# Side-chain replacements in a minibinder against a Bacillus DUF1064 protein

A tryptophan stands out from one helix of the target, a DUF1064 domain-containing protein from Bacillus. A leucine, a tyrosine and a glutamine share its helix, and the site continues onto neighbouring loops and strands that carry a phenylalanine, a second tryptophan and a pair of lysines.

Target sequence: MLLAKEIRVESDNVDYKNLIEAKYYDQLKWLLQNRFIKNFEAHPSFQLLSKEKHKPPYLYTADFKIINLNGSVDVIDLKNMEKDEFYRIKRELKERFSCRLSSITYDKKQKWIDREKLSRWNSG

Starting minibinder, 90 residues: SDGEDRLMKEGAFGEHLMEPMAAAIEYDMARFPPDDPEIQELRRRFDAARAEGDRIFGAPEQDLEAEKAVLRRLFRIIEGIHAVAERRAA

Predicted starting complex, target first:
């Protein structure tokens, strides 16, 4: 999707990303109000290590951080990042922050989809 | 119920949101004696709803109404657990 439709899609993608972020936020509010989760936070930031040893740490910001009732932590990213980058971040969040990272999108059939379950997820 | 209805009206949540609901149900049920008959009945209903959810969300074609029905079942189950908890705390 990198053609003339992409110019409209990229503008729509920014507006669409904001829309699906707001929808996901509203759903997290509902889960919290009904005691399905303990808490959540928008736009959590994590200081991650560079893959190159001589470069400084950098800041990664996800879309949501969810604290489950059992204390486990889920981190949600709605961005369509490169697959290799995602797995690097996922590993570091698990190892250093005890967080499970999920990459989520929302399709036109009003369904949240885990990008890891897509057969054709972008590879970098 | 009004919370449930608003949730269902705004669209399907998919498998991603079923997991936190299921985890919360497991957590809440674990706080009761394992032989509590009311909780055992809710566990049977939960196991059935979870199995149906795995089938529905794992299917190659999306069935939006079936997905909503599974989430509605899970919501009813946690309401039932909370009602048991309130009666036992009184």
């Amino acid at each position: 999707m990198l053609l003339a439709k992409e110019i409209r899609v990229e503008s729509d993608n920014v507006d669409y990303k904001n829309l699906i972020e707001a929808k996901y936020y509203d759903q997290l509010k509902w889960l919290l109000q009904n005691r399905f989760i303990k808490n959540f936070e928008a736009h959590p930031s994590f200081q991650l290590l560079s893959k190159e040893k001589h470069k400084p740490p950098y800041l990664y910001t996800a879309d949501f951080k969810i604290i489950n009732l059992n204390g486990s932590v889920d981190v949600i990213d709605l961005k369509n990042m490169e697959k290799d980058e995602f797995y690097r971040i996922k590993r570091e969040l698990k190892e250093r922050f005890s967080c499970r990272l999920s990459s989520i999108t929302y399709d036109k059939k009003q369904k949240w989809i885990d990008r890891e379950k897509l057969s054709r997820w972008n590879s970098g | 119920s009004d919370g449930e209805d608003r949730l269902m009206k705004e669209g399907a949540f998919g498998e991603h949101l079923m997991e936190p609901m299921a985890a919360a149900i497991e957590y809440d049920m674990a706080r009761f004696p394992p032989d509590d008959p009311e909780i055992q009945e809710l566990r049977r209903r939960f196991d059935a709803a979870r199995a149906e959810g795995d089938r529905i969300f794992g299917a190659p074609e999306q069935d939006l109404e079936a997905e909503k029905a599974v989430l509605r079942r899970l919501f009813r189950i946690i309401e039932g657990i909370h009602a048991v908890a309130e009666r036992r705390a009184a």

All structures and binding effects described here are computed rather than measured. Each variant is made from, and compared with, the best design so far, called the reference. At first this is the starting design, which meets the target mainly through helices 1, 2 and 4.

1. Does Q62D compromise binding relative to the reference? Yes, predicted binding is weaker. Binder Q62 lies in a loop against target K109 and K111. An aspartate might seem a natural partner for lysines, but the variant cannot be placed reliably on the target. Its shorter side chain may lack the reach of glutamine.

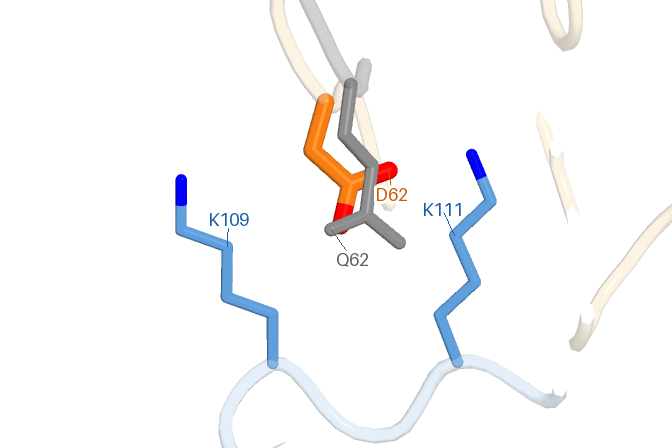
Q62D is overlaid on the reference pose, with the old side chain in gray, the new one in orange and target K109 and K111 in blue. These views use one predicted model apiece and draw its polar contacts as dashes; the text goes by what most predictions agree on, which may be fewer bonds.

2. How would you characterise the impact of R6A with P20M on the bound state? The modelled bound state is destabilised. Binder R6, in helix 1, only grazes target W30, while P20, in helix 2, rests on target L31. Methionine could in principle suit a leucine neighbour, but no dependable complex emerges, and the two effects cannot be separated.

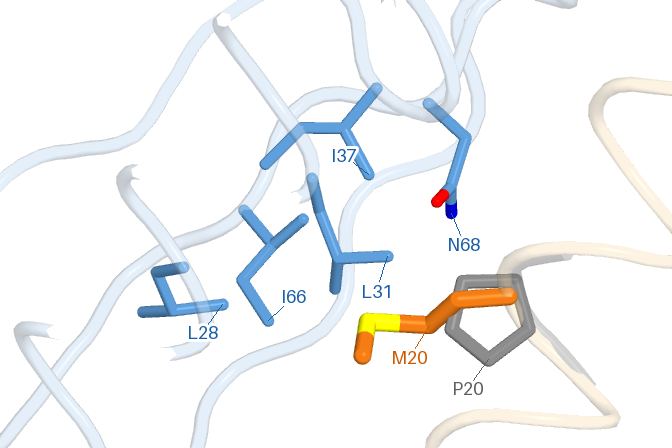
P20M is overlaid on the reference pose among target L28, L31, I37, I66 and N68.

3. Does A12G weaken or strengthen binding to the target? Neither; predicted binding is about steady. Binder A12, in a loop, brushes target Y106, Q110 and W112, and glycine makes similarly faint contact with target Q27 and W112. The binder shifts, so its Q62 leaves target K111 and its E10 moves away from the like charge of target D26. These changes may offset each other. The reference keeps alanine.

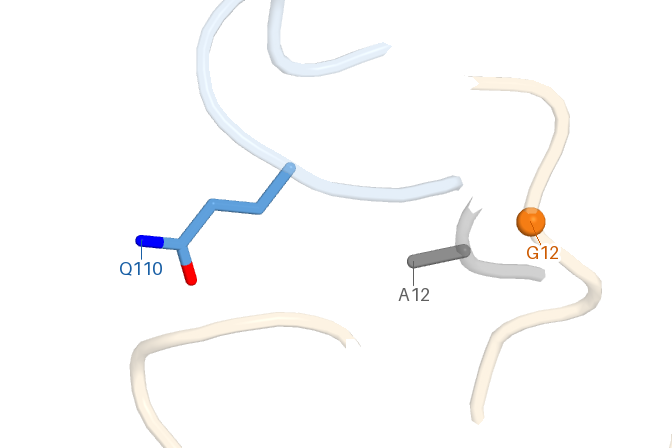
A12G is shown beside target Q110.

4. True or false: H16P with Y27T would boost affinity for the target. False; predicted affinity goes down. In binder helix 2, H16 hydrogen-bonds to target Y24 and lies against both Y24 and I104, while binder Y27 covers target L69 and N70. The variant has no trustworthy placement. Proline cannot supply histidine's hydrogen bond and threonine offers less surface than tyrosine, so either could be responsible.

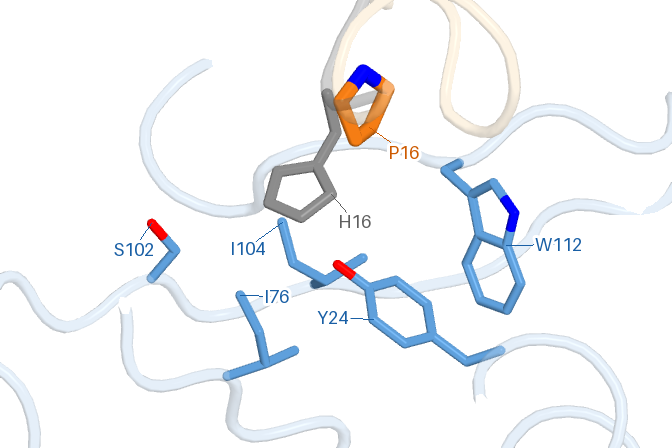
H16P is overlaid on the reference pose near target Y24, I104 and W112.

5. What impact does F13H have on binding strength? Computed binding strength decreases. Binder F13 is a loop residue at the fringe of target Q27 and W112, and with the more polar histidine the binding geometry becomes uncertain. Such light contacts do not explain the loss.

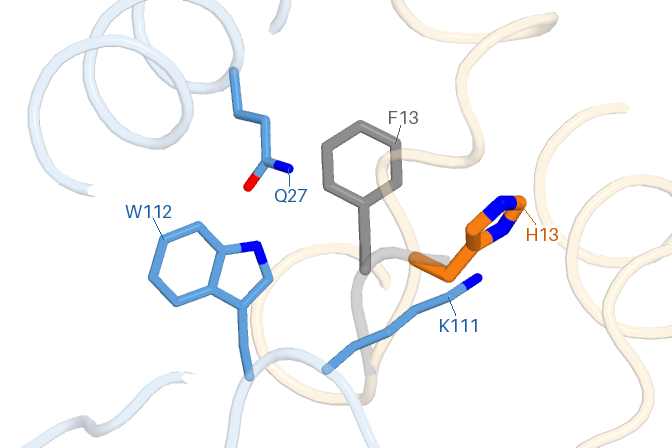
F13H is shown with target Q27, K111 and W112.

6. Would the binder bind better or worse after M18F? Worse, according to the prediction. M18, in binder helix 2, has no consistent contact with the target, yet the variant finds no convincing fit. The contacts offer no reason, though a rigid ring might disturb the binder's own packing.

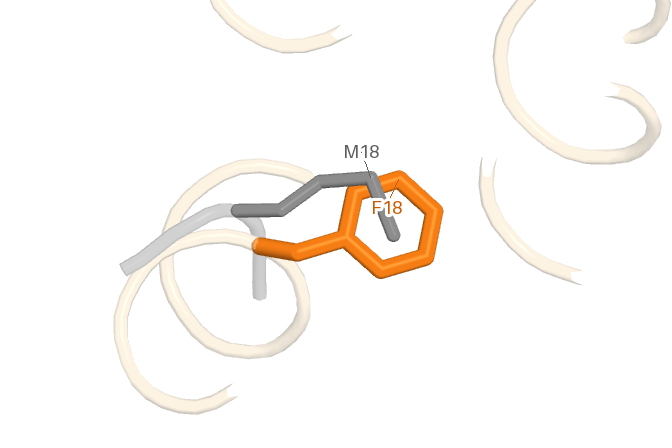
M18F is shown with no target residue close enough to draw.

7. Does E10D with H16Y compromise binding relative to the reference? Yes, and the predicted loss is large. Binder E10, in helix 1, sits near target D26, and aspartate retains that like charge. Tyrosine puts a larger ring where binder H16 meets target Y24 and I104. Crowding is plausible, but the complex is too uncertain to show it, and neither replacement is tested alone.

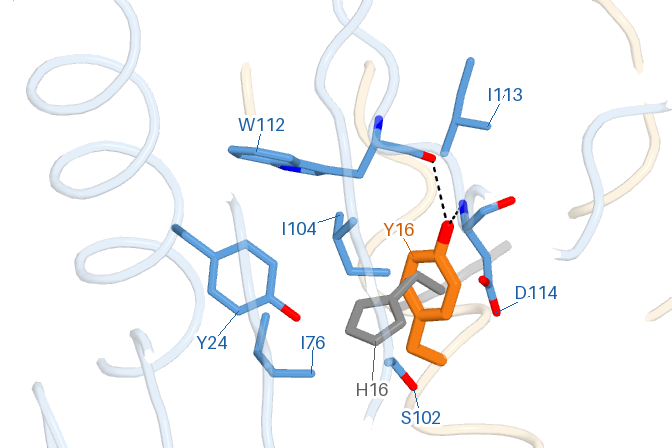
H16Y is shown among target residues including Y24, I104 and W112.

8. How does F13K with L17S affect the bound state? The modelled bound state is greatly destabilised. Binder L17, in helix 2, nestles against target Q27 and L31, and serine is probably too small and polar to do the same. Lysine meanwhile replaces the binder loop's aromatic ring with a charge. No reliable arrangement results, and both replacements may contribute.

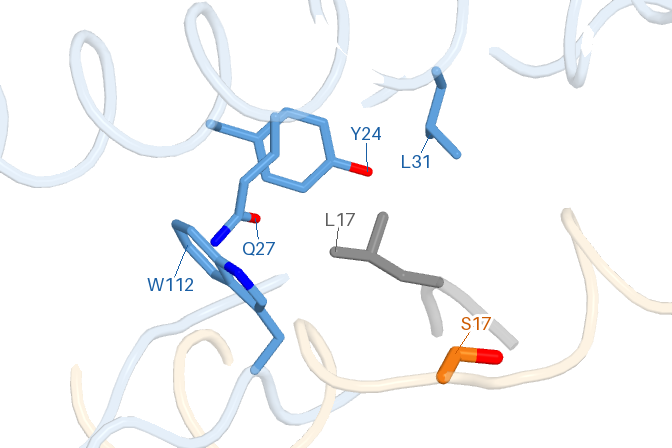
L17S is overlaid on the reference pose with target Y24, Q27, L31 and W112.

9. Does H16L weaken or strengthen binding? It weakens predicted binding. Leucine is a reasonable nonpolar partner for target I104, but it has neither the flat ring of binder H16 nor a way to repeat its hydrogen bond to target Y24. Those losses are a likely cause, although the new contacts cannot be assigned.

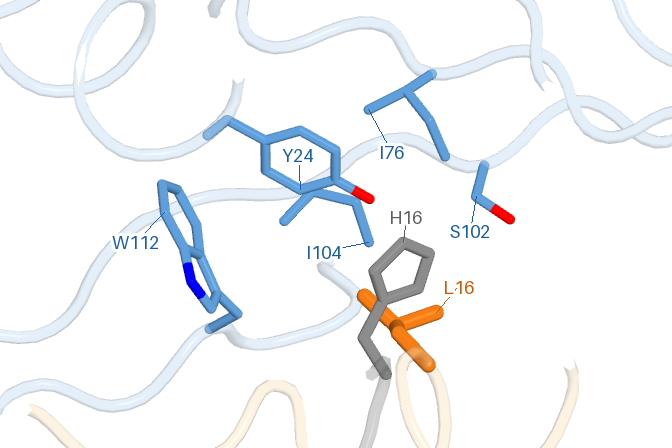
H16L is shown with target Y24, I76, S102, I104 and W112.

10. True or false: A12M would boost affinity. False; expected affinity falls. Binder A12 only skims target Y106, Q110 and W112, which might suggest space to fill, but methionine leaves the binder without a well-defined position. Since glycine is tolerated, this loop site seems to suit small residues.

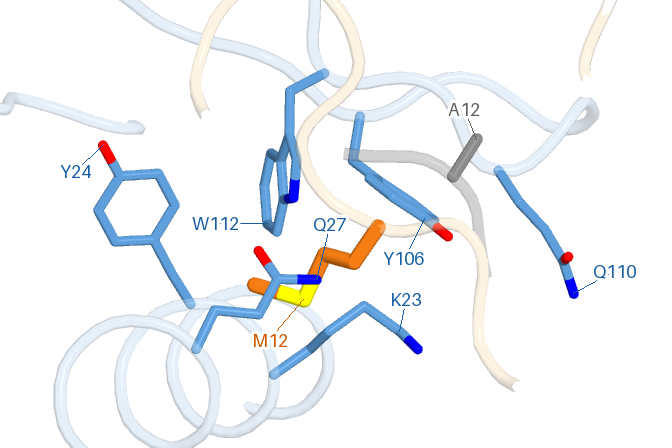
A12M is overlaid on the reference pose near target Y106, Q110 and W112.

11. What impact does H16D have on binding strength? Predicted binding strength decreases sharply. Aspartate brings a negative charge to the spot where binder H16 is sheltered by target Y24 and I104. No credible complex is obtained, perhaps because the ring's packing is lost and stripping water from a carboxylate is costly.

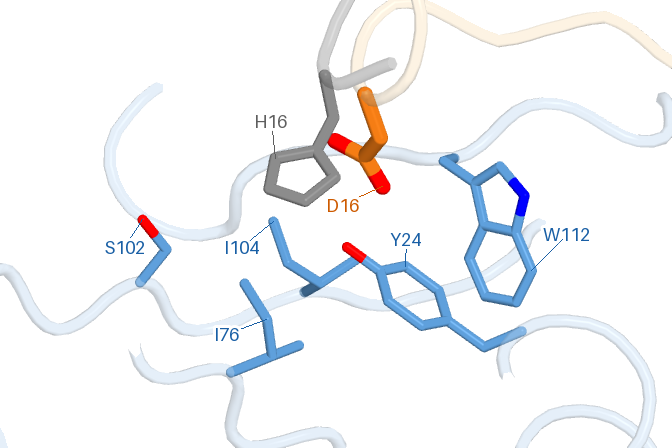
H16D is overlaid on the reference pose beside target Y24, I104 and W112.

12. Would the binder bind better or worse after H16N? Far worse, the prediction says. Asparagine can mimic some of histidine's hydrogen bonding, yet this variant also lacks a clear binding mode. Leucine costs less than either asparagine or aspartate, which suggests that binder position 16 needs bulk against target Y24 and I104 as well as a polar group.

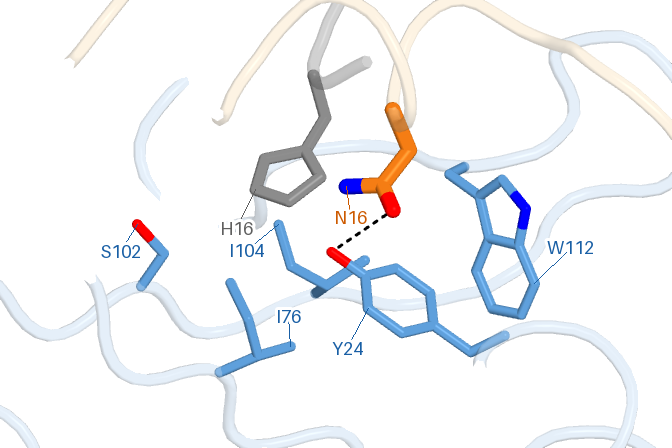
H16N is shown with target Y24, I76, S102, I104 and W112.

13. Does F57D compromise binding relative to the reference? Yes, computed binding suffers severely. F57, in binder helix 3, scarcely reaches target K111, so direct contact does not account for the drop or for the variant's uncertain placement. Exchanging a large nonpolar ring for a charge may unsettle the binder's fold.

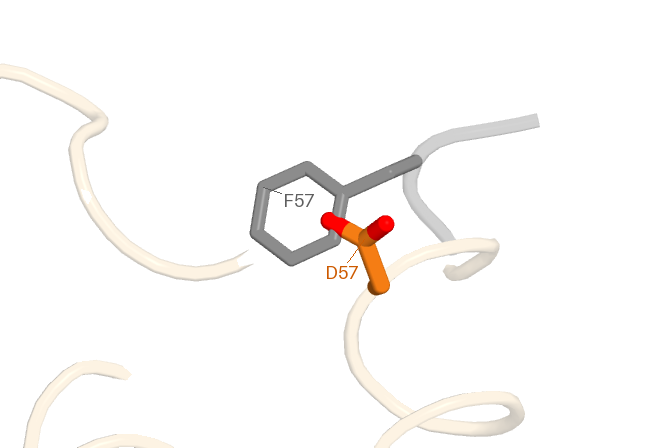
F57D is shown with no target residue near enough to include.

14. How would you characterise the impact of P20Q on the bound state? The modelled bound state is greatly stabilised. Glutamine keeps proline's contact with target L31 and adds a hydrogen bond to target Y24. Elsewhere, binder A12 settles against target Y106, and binder H16 against target W112. Glutamine probably suits this mixed surface because it has a nonpolar stem and a polar tip, and removing proline may also ease helix 2. Methionine, tried only alongside R6A, lacks that tip. This variant becomes the reference.

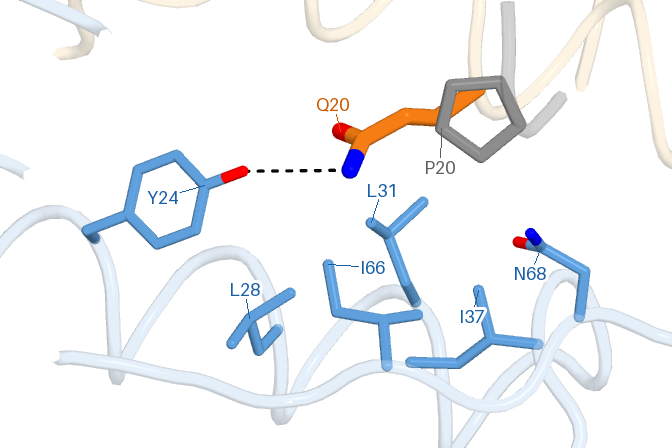
P20Q is shown with target Y24, L28, L31, I37, I66 and N68.

15. Does M21V with I78Y weaken or strengthen binding? It weakens predicted binding by a wide margin. Binder M21, in helix 2, spans target W30 and F36, whereas valine reaches only F36. In helix 4, tyrosine keeps isoleucine's contact with target F36, leans on target N34 and hydrogen-bonds to its backbone. However, binder Q20 loses target Y24 and L31, and binder A12 loses target Y106. Together the replacements appear to unseat the binder, at a cost the new bond does not repay.

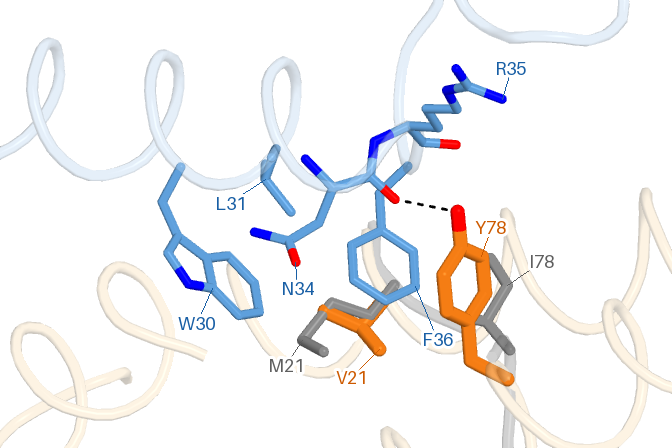
I78Y and M21V are shown with target W30, L31, N34, R35 and F36.

16. True or false: Y27Q with D28N would boost affinity. False; predicted affinity stays about level. In helix 2, binder Y27 lies across target L69 and N70. Glutamine gives up the packing on L69 but hydrogen-bonds to the backbone of both residues, apparently a fair trade. Binder residue 28 remains at the edge of target L69. Neither replacement is kept here.

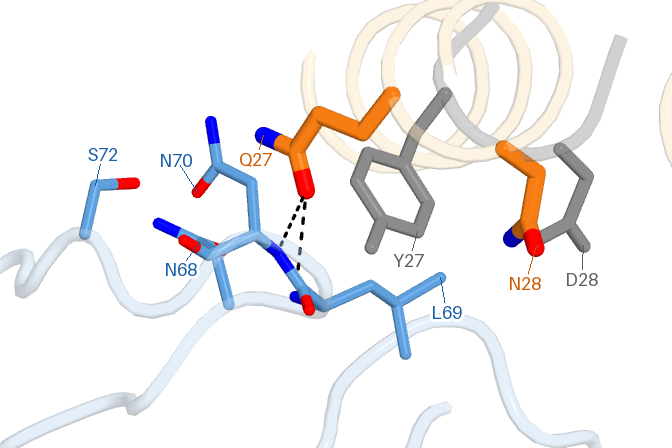
Y27Q and D28N are shown with target N68, L69, N70 and S72.

17. What impact does I78M have on binding strength? Computed binding strength increases. Binder residue 78 presses on target F36 both before and after, so the contacts alone do not explain the gain. Flexible, unbranched methionine may fit the aromatic ring more closely than isoleucine does. I78M joins P20Q in the reference.

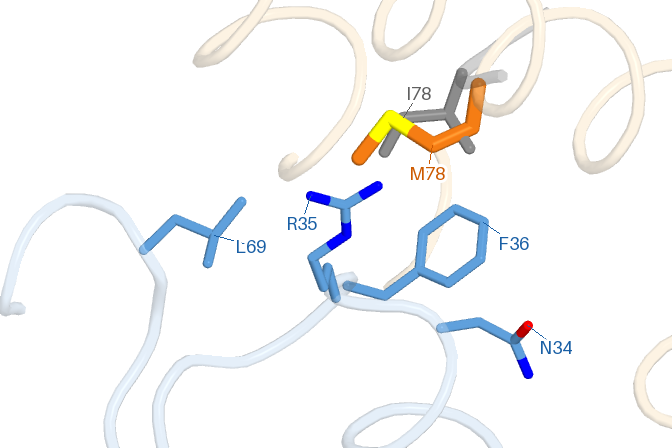
I78M is shown with target N34, R35, F36 and L69.

18. Would the binder bind better or worse after Y27Q with E79K? Better, by prediction. Binder Q27 again hydrogen-bonds to the backbone of target L69 and N70. In helix 4, where E79 has no lasting target contact, lysine donates a hydrogen bond to the backbone of target N34. Binder D28 now rests on target L69, and binder E86 forms a salt bridge with target R35. In exchange, binder A12 leaves target Y106 and W112, and binder F13 loses a backbone hydrogen bond with target Q110. Neither replacement is isolated, so the gain belongs to the pair, and both enter the reference.

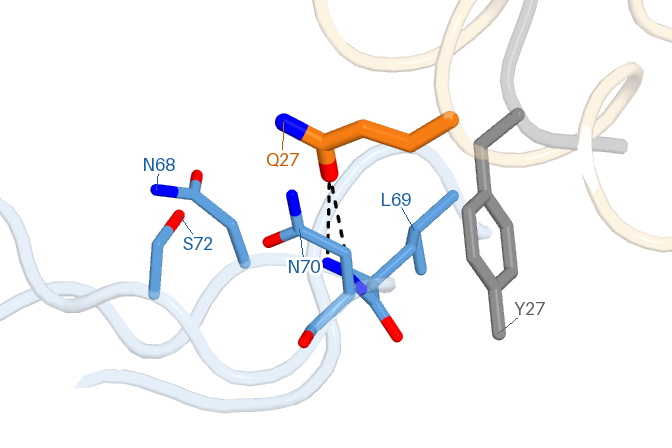
Y27Q is shown with target N68, L69, N70 and S72.

19. Does G3S compromise binding relative to the reference? No, predicted binding roughly matches it. Binder G3, in helix 1, hydrogen-bonds through its backbone to target W30. Serine keeps that bond and adds side-chain bonds to target W30 and N34, which may merely replace bonds to water. The reference keeps glycine.

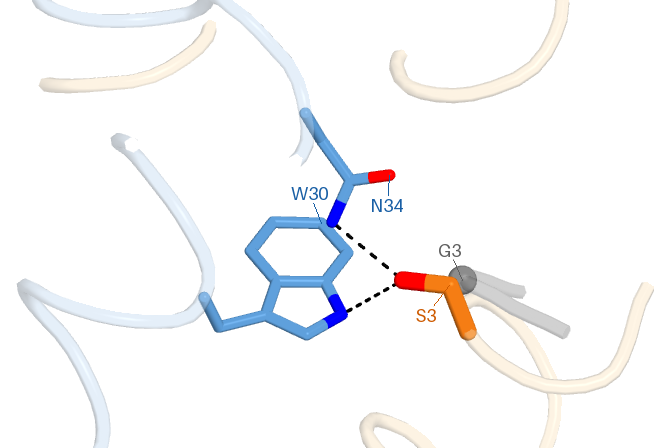
G3S is shown with target W30 and N34.

The best design overall is variant 18. It carries P20Q, Y27Q, I78M and E79K, has a confidently modelled interface, and is predicted to bind far better than the starting design.

Final sequence: SDGEDRLMKEGAFGEHLMEQMAAAIEQDMARFPPDDPEIQELRRRFDAARAEGDRIFGAPEQDLEAEKAVLRRLFRIMKGIHAVAERRAA

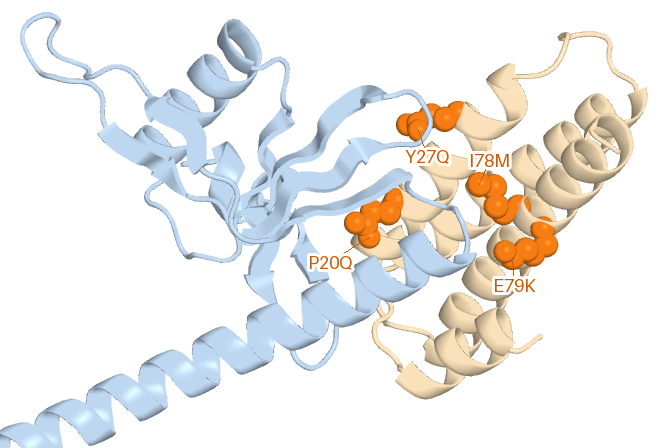
The final complex has the target in pale blue and the binder in pale orange, with side chains that differ from the start as orange spheres.

The predictions favour a binder whose helix 2 combines packing with hydrogen bonding around target Y24. Histidine at binder position 16 outperforms every alternative tried, bonding to that tyrosine while lying against target I104 and W112. Glutamine at position 20 rests on target L31 and, in the final complex, bonds to target Y24 and Q27.

The nonpolar patch of target W30, L31 and F36 is covered by binder L7, L17, M21, F75 and M78, with methionine favoured over isoleucine at 78. At the rim, the predictions favour glutamine at 27 together with lysine at 79, both reaching the target's backbone, while binder E86 pairs with target R35.

The predictions argue against replacing binder H16, especially with a short polar residue, and against a bulky residue at 12, aspartate at 62, or the pairs F13K with L17S and M21V with I78Y. They also favour keeping binder F13, M18 and F57, even though these make little or no contact with the target. An added hydrogen bond does not by itself improve predicted binding, and the largest gain comes where one is added with the surrounding packing intact.